# Variants of a nanobody against a Clostridium LpdD-like protein

The target was the LpdD-like chaperone-like domain-containing protein from Clostridium.

Target sequence (possibly a single domain of the protein): MIKIERCYKNINIKLEAIFVGDDLCAVVTGGDKPHVGAISVYSKEEGIKTISLKNHKDYIIGEIFINSIKDSFNGNISVSCGIHIDNISKEQIEDIYECCNKIFQESKVELYKVTTNLNEVEK

Starting nanobody, numbered sequentially rather than by an antibody scheme: EVQLVESGGGLVKPGGSLRLSCAASGFTLSKYNMAWFRQAPGKEREFVSAILANGETLYADSVKGRFTISRDNAKNSLYLQMNSLRAEDTAVYYCARDERPAEEHGSKWWVYWGQGTLVTVSS

The predicted pose of the binder on its target:
């Protein structure tokens, strides 16, 4: 299991991910009222497909997550995103993206760490 | 035939530096994500650093700021510059090729490894 939680300028964002076989199932939540706003799925053959329950913002985070790791991860990826702040300011939106970028960079390191011995490396 | 050959290990005092090399043959190194791992006596192999095909670099927290991964595409070689070495950096260091970017879903993550080069940090 991968779990990364960061508080940046009073905005808390959490990524949790589990392996489903060789695939990854992730959840990104944050803000005052974390929820499910969009779900995205990725495979190399079909690309990214997204279903959004909110106007336009949560899916951006999920697609950033997928794009940040797809070239370093061979499995299919799903991500559920829901970050909400009432009356969010322009500065807070930028802070969310900055925090998410840091979390997603850390998640790539965590993937390498957890996969070091996952497939029982040949001697 | 894919081959990876590490060199540059040795005995060094704490605070010292070493540069590890990994000569690759049988493939174009820059087309793959490449990584350094290490295994200390009695411990499991652990991730150290990676350089992705796109040039992005990743570091485990324990080495960040002290180690620098790089590659020389003309020499088809991977490098690890290790500065400010500590006793806990004592390990056999391995380079490895990430199979995920070029493989089908469900492929093994780490198939090709070098034989390792020993780094001993001691007074």

All structures and changes in binding described here came from a computational model judging predicted interfaces, and none was measured.

1. The replacement S107R, in the binder's CDR3, left the nanobody about as likely to bind as before, by the model. Serine had only grazed target N119. Arginine lay against target D22 and formed a salt bridge with it, while its backbone hydrogen-bonded to target N119. The new charge pair brought no predicted advantage, perhaps because an exposed salt bridge gains little over interactions with water. The starting design remained the parent.

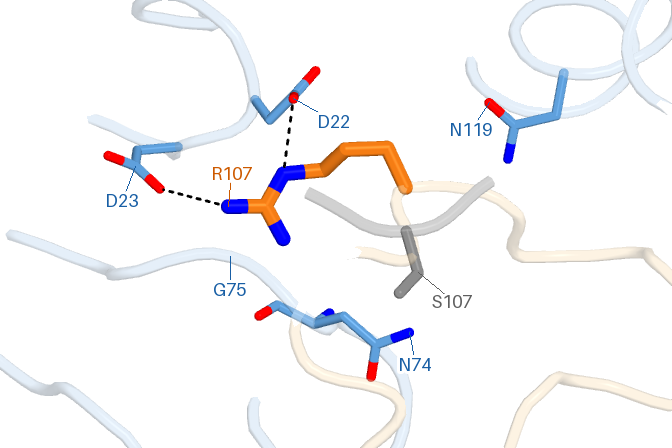
Binder S107R, with the old side chain in gray, the new one in orange, and target D22, D23, N74, G75 and N119 in blue. Only one of the repeated predictions is pictured each time, with dashes for its possible hydrogen bonds; the description keeps to bonds found in a majority of the models.

2. With K108P in CDR3, the model judged the nanobody more likely to bind. Lysine had rested on target N119, whereas proline sat against target F73 and Y112 and made a backbone hydrogen bond to target T115. The pose shifted too. Binder N54 gained a hydrogen bond to the backbone of target D71, binder E56 gained one to target S72, and binder R100 paired with target D22. Binder N33 lost its bond to target D71, and binder R45 left target T116 and N117. Proline's compact ring probably suited the aromatic surface while stiffening the loop, though its own contacts could not be separated from the wider rearrangement. This variant became the parent.

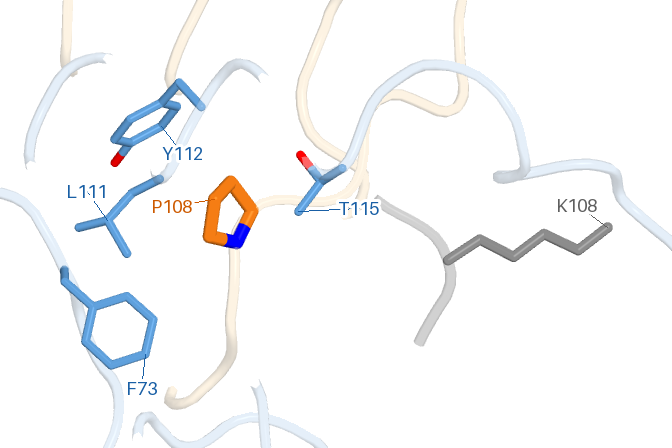
Binder K108P near target F73, L111, Y112 and T115, with the old binder laid onto the new pose.

3. At the same position, P108L made binding far less likely, according to the model. Proline had fitted against target F73 and Y112, but the leucine variant could not be placed reliably on the target, so its contacts could not be read. Since leucine is also hydrophobic, the result suggested that proline supplied something more, such as its shape or its restraint on the backbone. The parent kept P108.

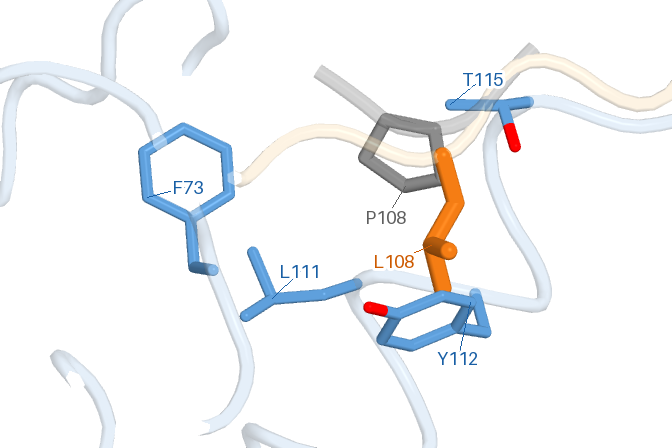
Binder P108L laid onto the parent's pose, beside target F73, L111, Y112 and T115.

4. The CDR3 replacement H105N gave a variant that the model found much less likely to bind. Histidine had hydrogen-bonded to target D23 and leaned on target G75, while asparagine only skimmed target D22, N74 and G75. The pose moved, and the backbones of binder E103 and G106 lost their hydrogen bonds to target N74. Asparagine can form hydrogen bonds too, but it apparently lacked the reach or the flat ring needed to hold this stretch against the target loop. H105 stayed.

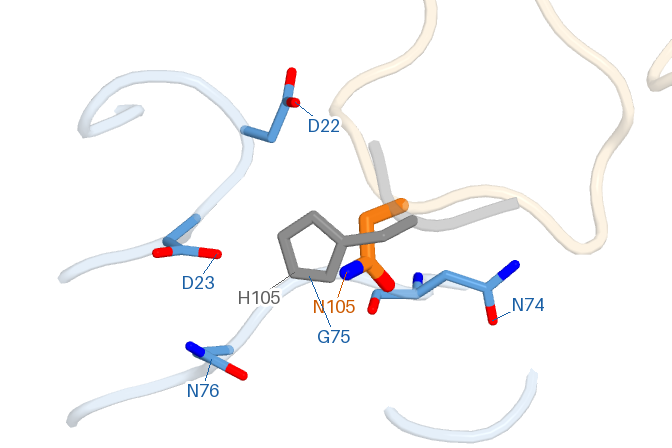
Binder H105N with target D22, D23, N74, G75 and N76.

5. W109R, also in CDR3, raised the modelled likelihood of binding. Tryptophan had lain against L118 and N119 near the target's C-terminus, and arginine made only a glancing contact with target T116. Elsewhere, binder W113 picked up target L118, and binder F37 moved from target T116 to T115. Arginine's own contacts did not explain the gain, although removing the bulky ring may have let its neighbours settle differently. The variant became the parent, carrying K108P and W109R.

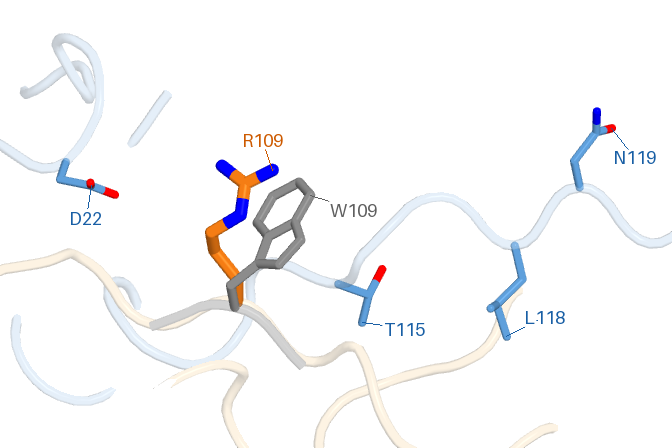
Binder W109R with target D22, T115, L118 and N119.

6. After L58Y in CDR2, the nanobody was far less likely to bind, by the model. Leucine had covered K108, V109 and Y112 on a target helix. Tyrosine kept those contacts and added a hydrogen bond to target S72. However, binder N33 came away from target Y112, binder F47 from target V109, and binder S107 lost a hydrogen bond to target D22. The larger ring plausibly acted as a wedge, costing more across the interface than its hydroxyl returned. Leucine was retained.

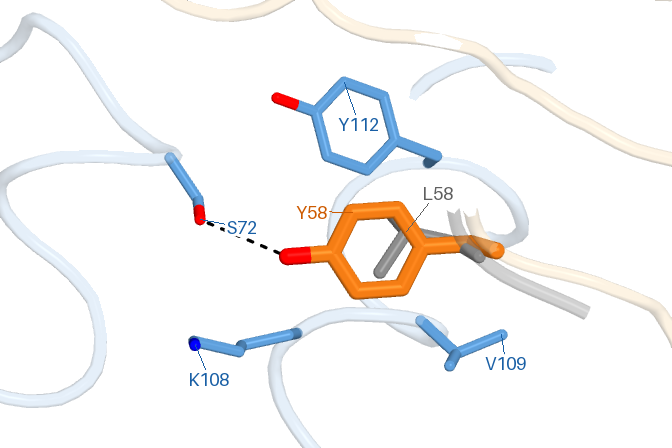
Binder L58Y with target S72, K108, V109 and Y112.

7. Another CDR2 replacement, L52F, sharply lowered the predicted chance of binding. Both leucine and phenylalanine touched target S72 and Y112, so the visible differences lay with the neighbours. Binder N33 again lost target Y112, and binder E56 lost its hydrogen bond to target S72. A rigid aromatic ring probably crowded a spot where several binder side chains shared the same target residues. The parent was unchanged.

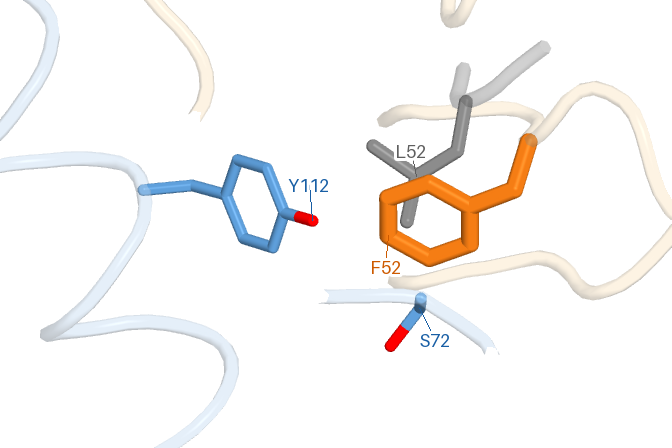
Binder L52F beside target S72 and Y112.

8. The model rated P108M, in CDR3, far less likely to bind than the parent. Proline had contacted target F73 and Y112, while methionine reached target Y112 and T115 and missed F73. Binder F37 and W110 gained target T116, and binder A50 gained target Y112. In exchange, binder N33, F37 and L58 lost target Y112, T115 and V109, respectively. A flexible chain could find other contacts, but it seemed unable to stand in for the ring. Proline stayed.

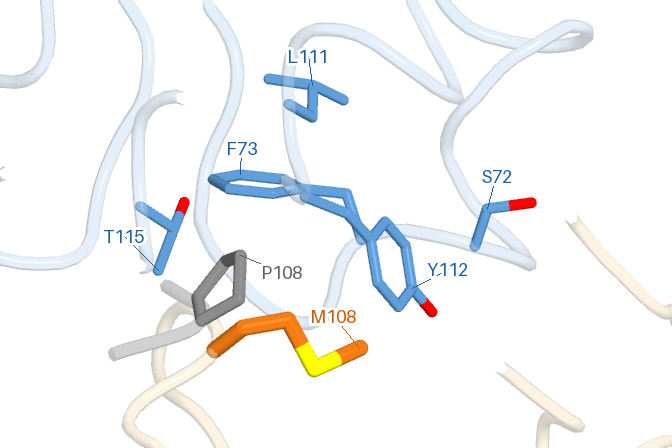
Binder P108M with target S72, F73, L111, Y112 and T115.

9. Y59F, in CDR2, made no real difference to how likely the model considered binding. Either ring only brushed target V109, so the hydroxyl had little apparent role at the interface. Binder P108 gained target T115 and binder R109 formed a salt bridge with target D22, while binder F37 slid from target T115 to T116 and binder W113 left target L118. These shifts brought no net benefit, and the replacement was not carried forward.

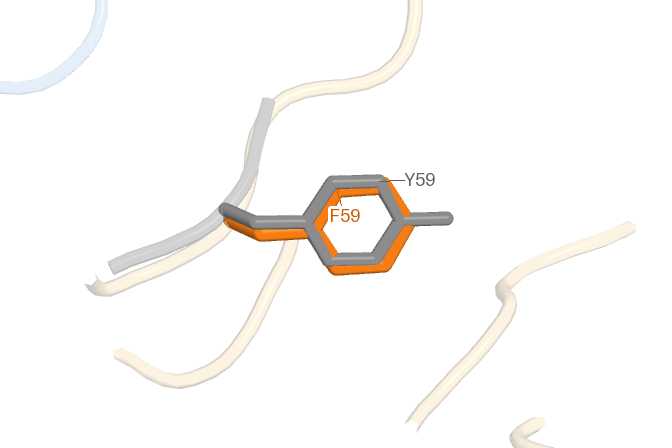
Binder Y59F, with no target residue close enough to be drawn.

10. With the CDR3 replacement W110Q, predicted binding became far less likely. Tryptophan had pressed against target Y112 and T115 and hydrogen-bonded to the backbone of that Y112. The glutamine variant yielded no dependable arrangement of the complex. Glutamine can donate a hydrogen bond but has nothing like the broad indole surface, which suggested that the ring mattered. The parent kept W110.

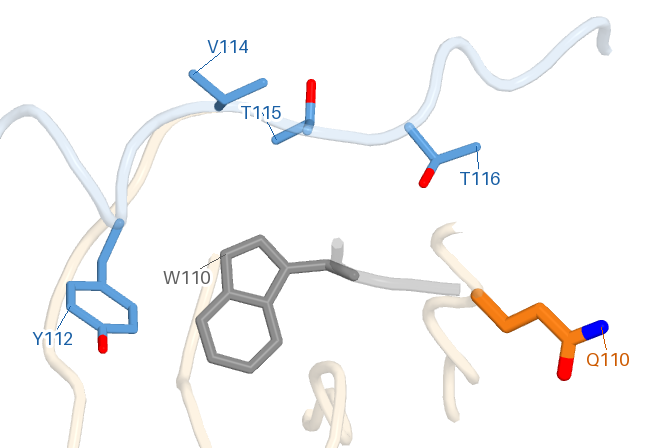
Binder W110Q laid onto the parent's pose, beside target Y112, V114, T115 and T116.

11. The CDR2 variant Y59L came out level with the parent in modelled likelihood of binding. Leucine, like tyrosine, sat at the very edge of target V109. Binder F37 and W110 gained target T116, while F37 lost target T115 and binder W113 lost target L118. Even the aromatic ring appeared dispensable at this peripheral position, but with nothing gained, tyrosine stayed.

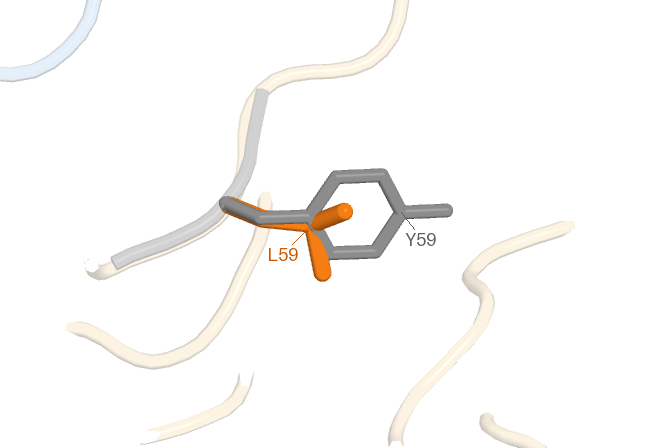
Binder Y59L, with no target residue near enough to show.

12. S107R, now made in a CDR3 containing P108 and R109, left the nanobody more likely to bind, by the model. In this parent, serine touched target F19, D22 and F73 and hydrogen-bonded to that D22 through both side chain and backbone. Arginine lay against the same residues without those bonds, and binder R109 gained a salt bridge with target D22. That bridge had also appeared in variant 9 without benefit, so it was probably not the whole explanation. Arginine's long chain may have covered target F19 and F73 better, a surface it had not contacted in variant 1. The value of the replacement thus depended on its background. This variant became the parent.

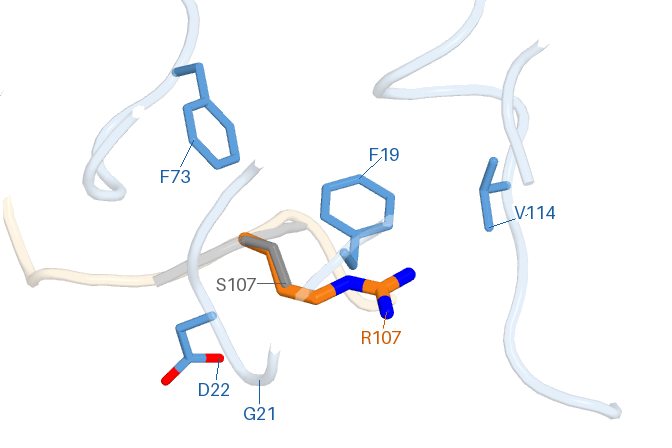
Binder S107R with target F19, G21, D22, F73 and V114.

13. P108I, in CDR3, cut the modelled likelihood of binding steeply. Isoleucine kept proline's contact with target Y112 but lost target F73, and a new backbone hydrogen bond from binder W110 to target T116 did not compensate. Together with leucine and methionine, this pointed to a need for proline's particular geometry, which hydrophobicity alone could not meet. The parent was retained.

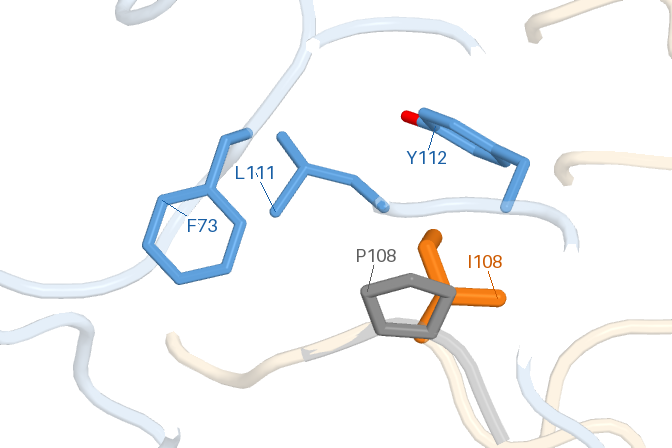
Binder P108I with target F73, L111 and Y112.

14. Repeating Y59F in CDR2 of the updated parent left the predicted chance of binding essentially unchanged. Phenylalanine grazed target V109 just as tyrosine had, and no other contacts changed. Unlike S107R, this replacement was neutral in both backgrounds, and it was not kept.

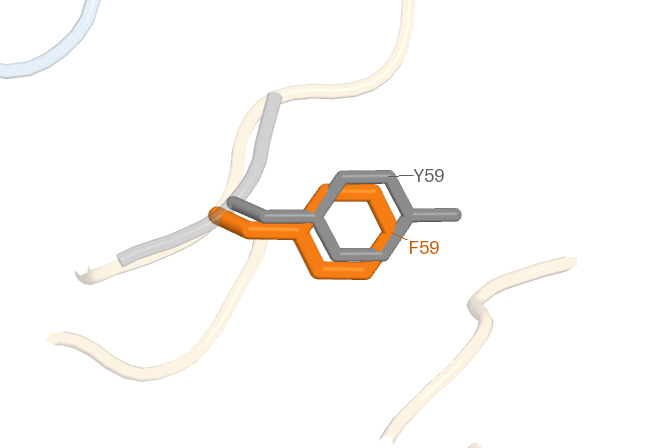
Binder Y59F, with no target residue within drawing range.

15. By the model, E103D in CDR3 was neither more nor less likely to bind. Glutamate and aspartate both hydrogen-bonded to target N74 through their backbone, which probably explained why shortening the side chain mattered so little. The parent kept E103.

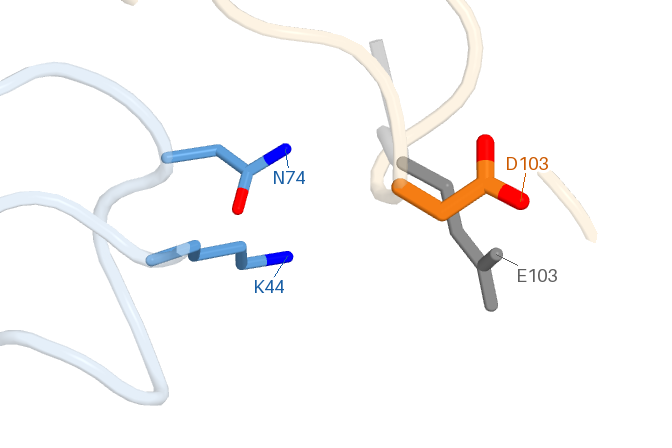
Binder E103D with target K44 and N74.

16. The CDR3 replacement R107P made the nanobody less likely to bind in the model's estimate. Proline preserved arginine's contacts with target F19 and D22 but did not reach target F73. Binder P108 also lost that F73, and binder H105 lost target N76. Adjacent prolines may have restricted the loop too much, so what helped at position 108 did not transfer to its neighbour. R107 stayed.

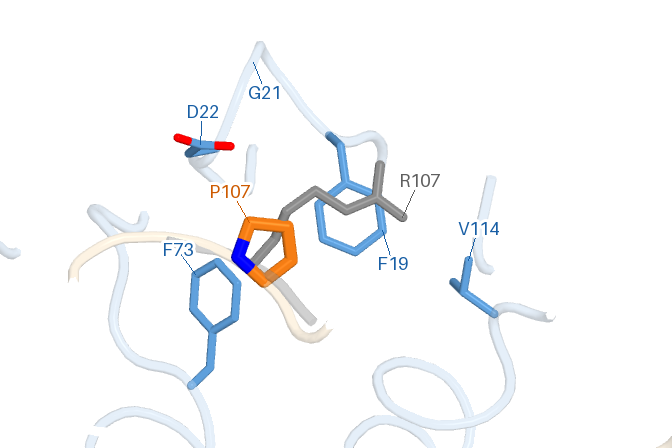
Binder R107P with target F19, G21, D22, F73 and V114.

The best design overall was variant 12, which carried S107R, K108P and W109R. The model found it far more likely to bind than the starting nanobody and predicted its interface with confidence.

Final sequence: EVQLVESGGGLVKPGGSLRLSCAASGFTLSKYNMAWFRQAPGKEREFVSAILANGETLYADSVKGRFTISRDNAKNSLYLQMNSLRAEDTAVYYCARDERPAEEHGRPRWVYWGQGTLVTVSS

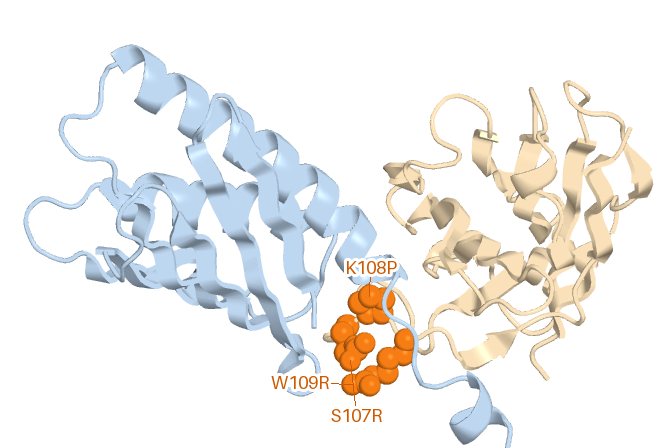
The whole final complex, with the target in pale blue, the binder in pale orange and the side chains that differ from the start as orange spheres.

Against this target, the predictions favored a binder that covered target F73 and Y112 while holding the neighbouring loops. In CDR3, that meant proline at 108 against both aromatic residues, tryptophan at 110 against target Y112, and histidine at 105 bonded to target D23. With the proline in place, arginine was preferred at binder 109 and then at 107, where it lay across target F19, D22 and F73. Binder R100 and R109 paired with the acidic target D22, and the backbone of binder A102, E103, E104 and G106 held target N74.

Along the target helices, the predictions favored leucine at binder 52 and 58. Binder N33, F47, N54 and E56 also made contacts there, and binder F37 met target T115, but none of these was varied. Binder 59 tolerated phenylalanine or leucine, and 103 tolerated aspartate. The changes to avoid, by the model, were aromatic bulk at binder 52 or 58, open-chain hydrophobic residues at 108, smaller amide side chains at 105 or 110, and a second proline at 107.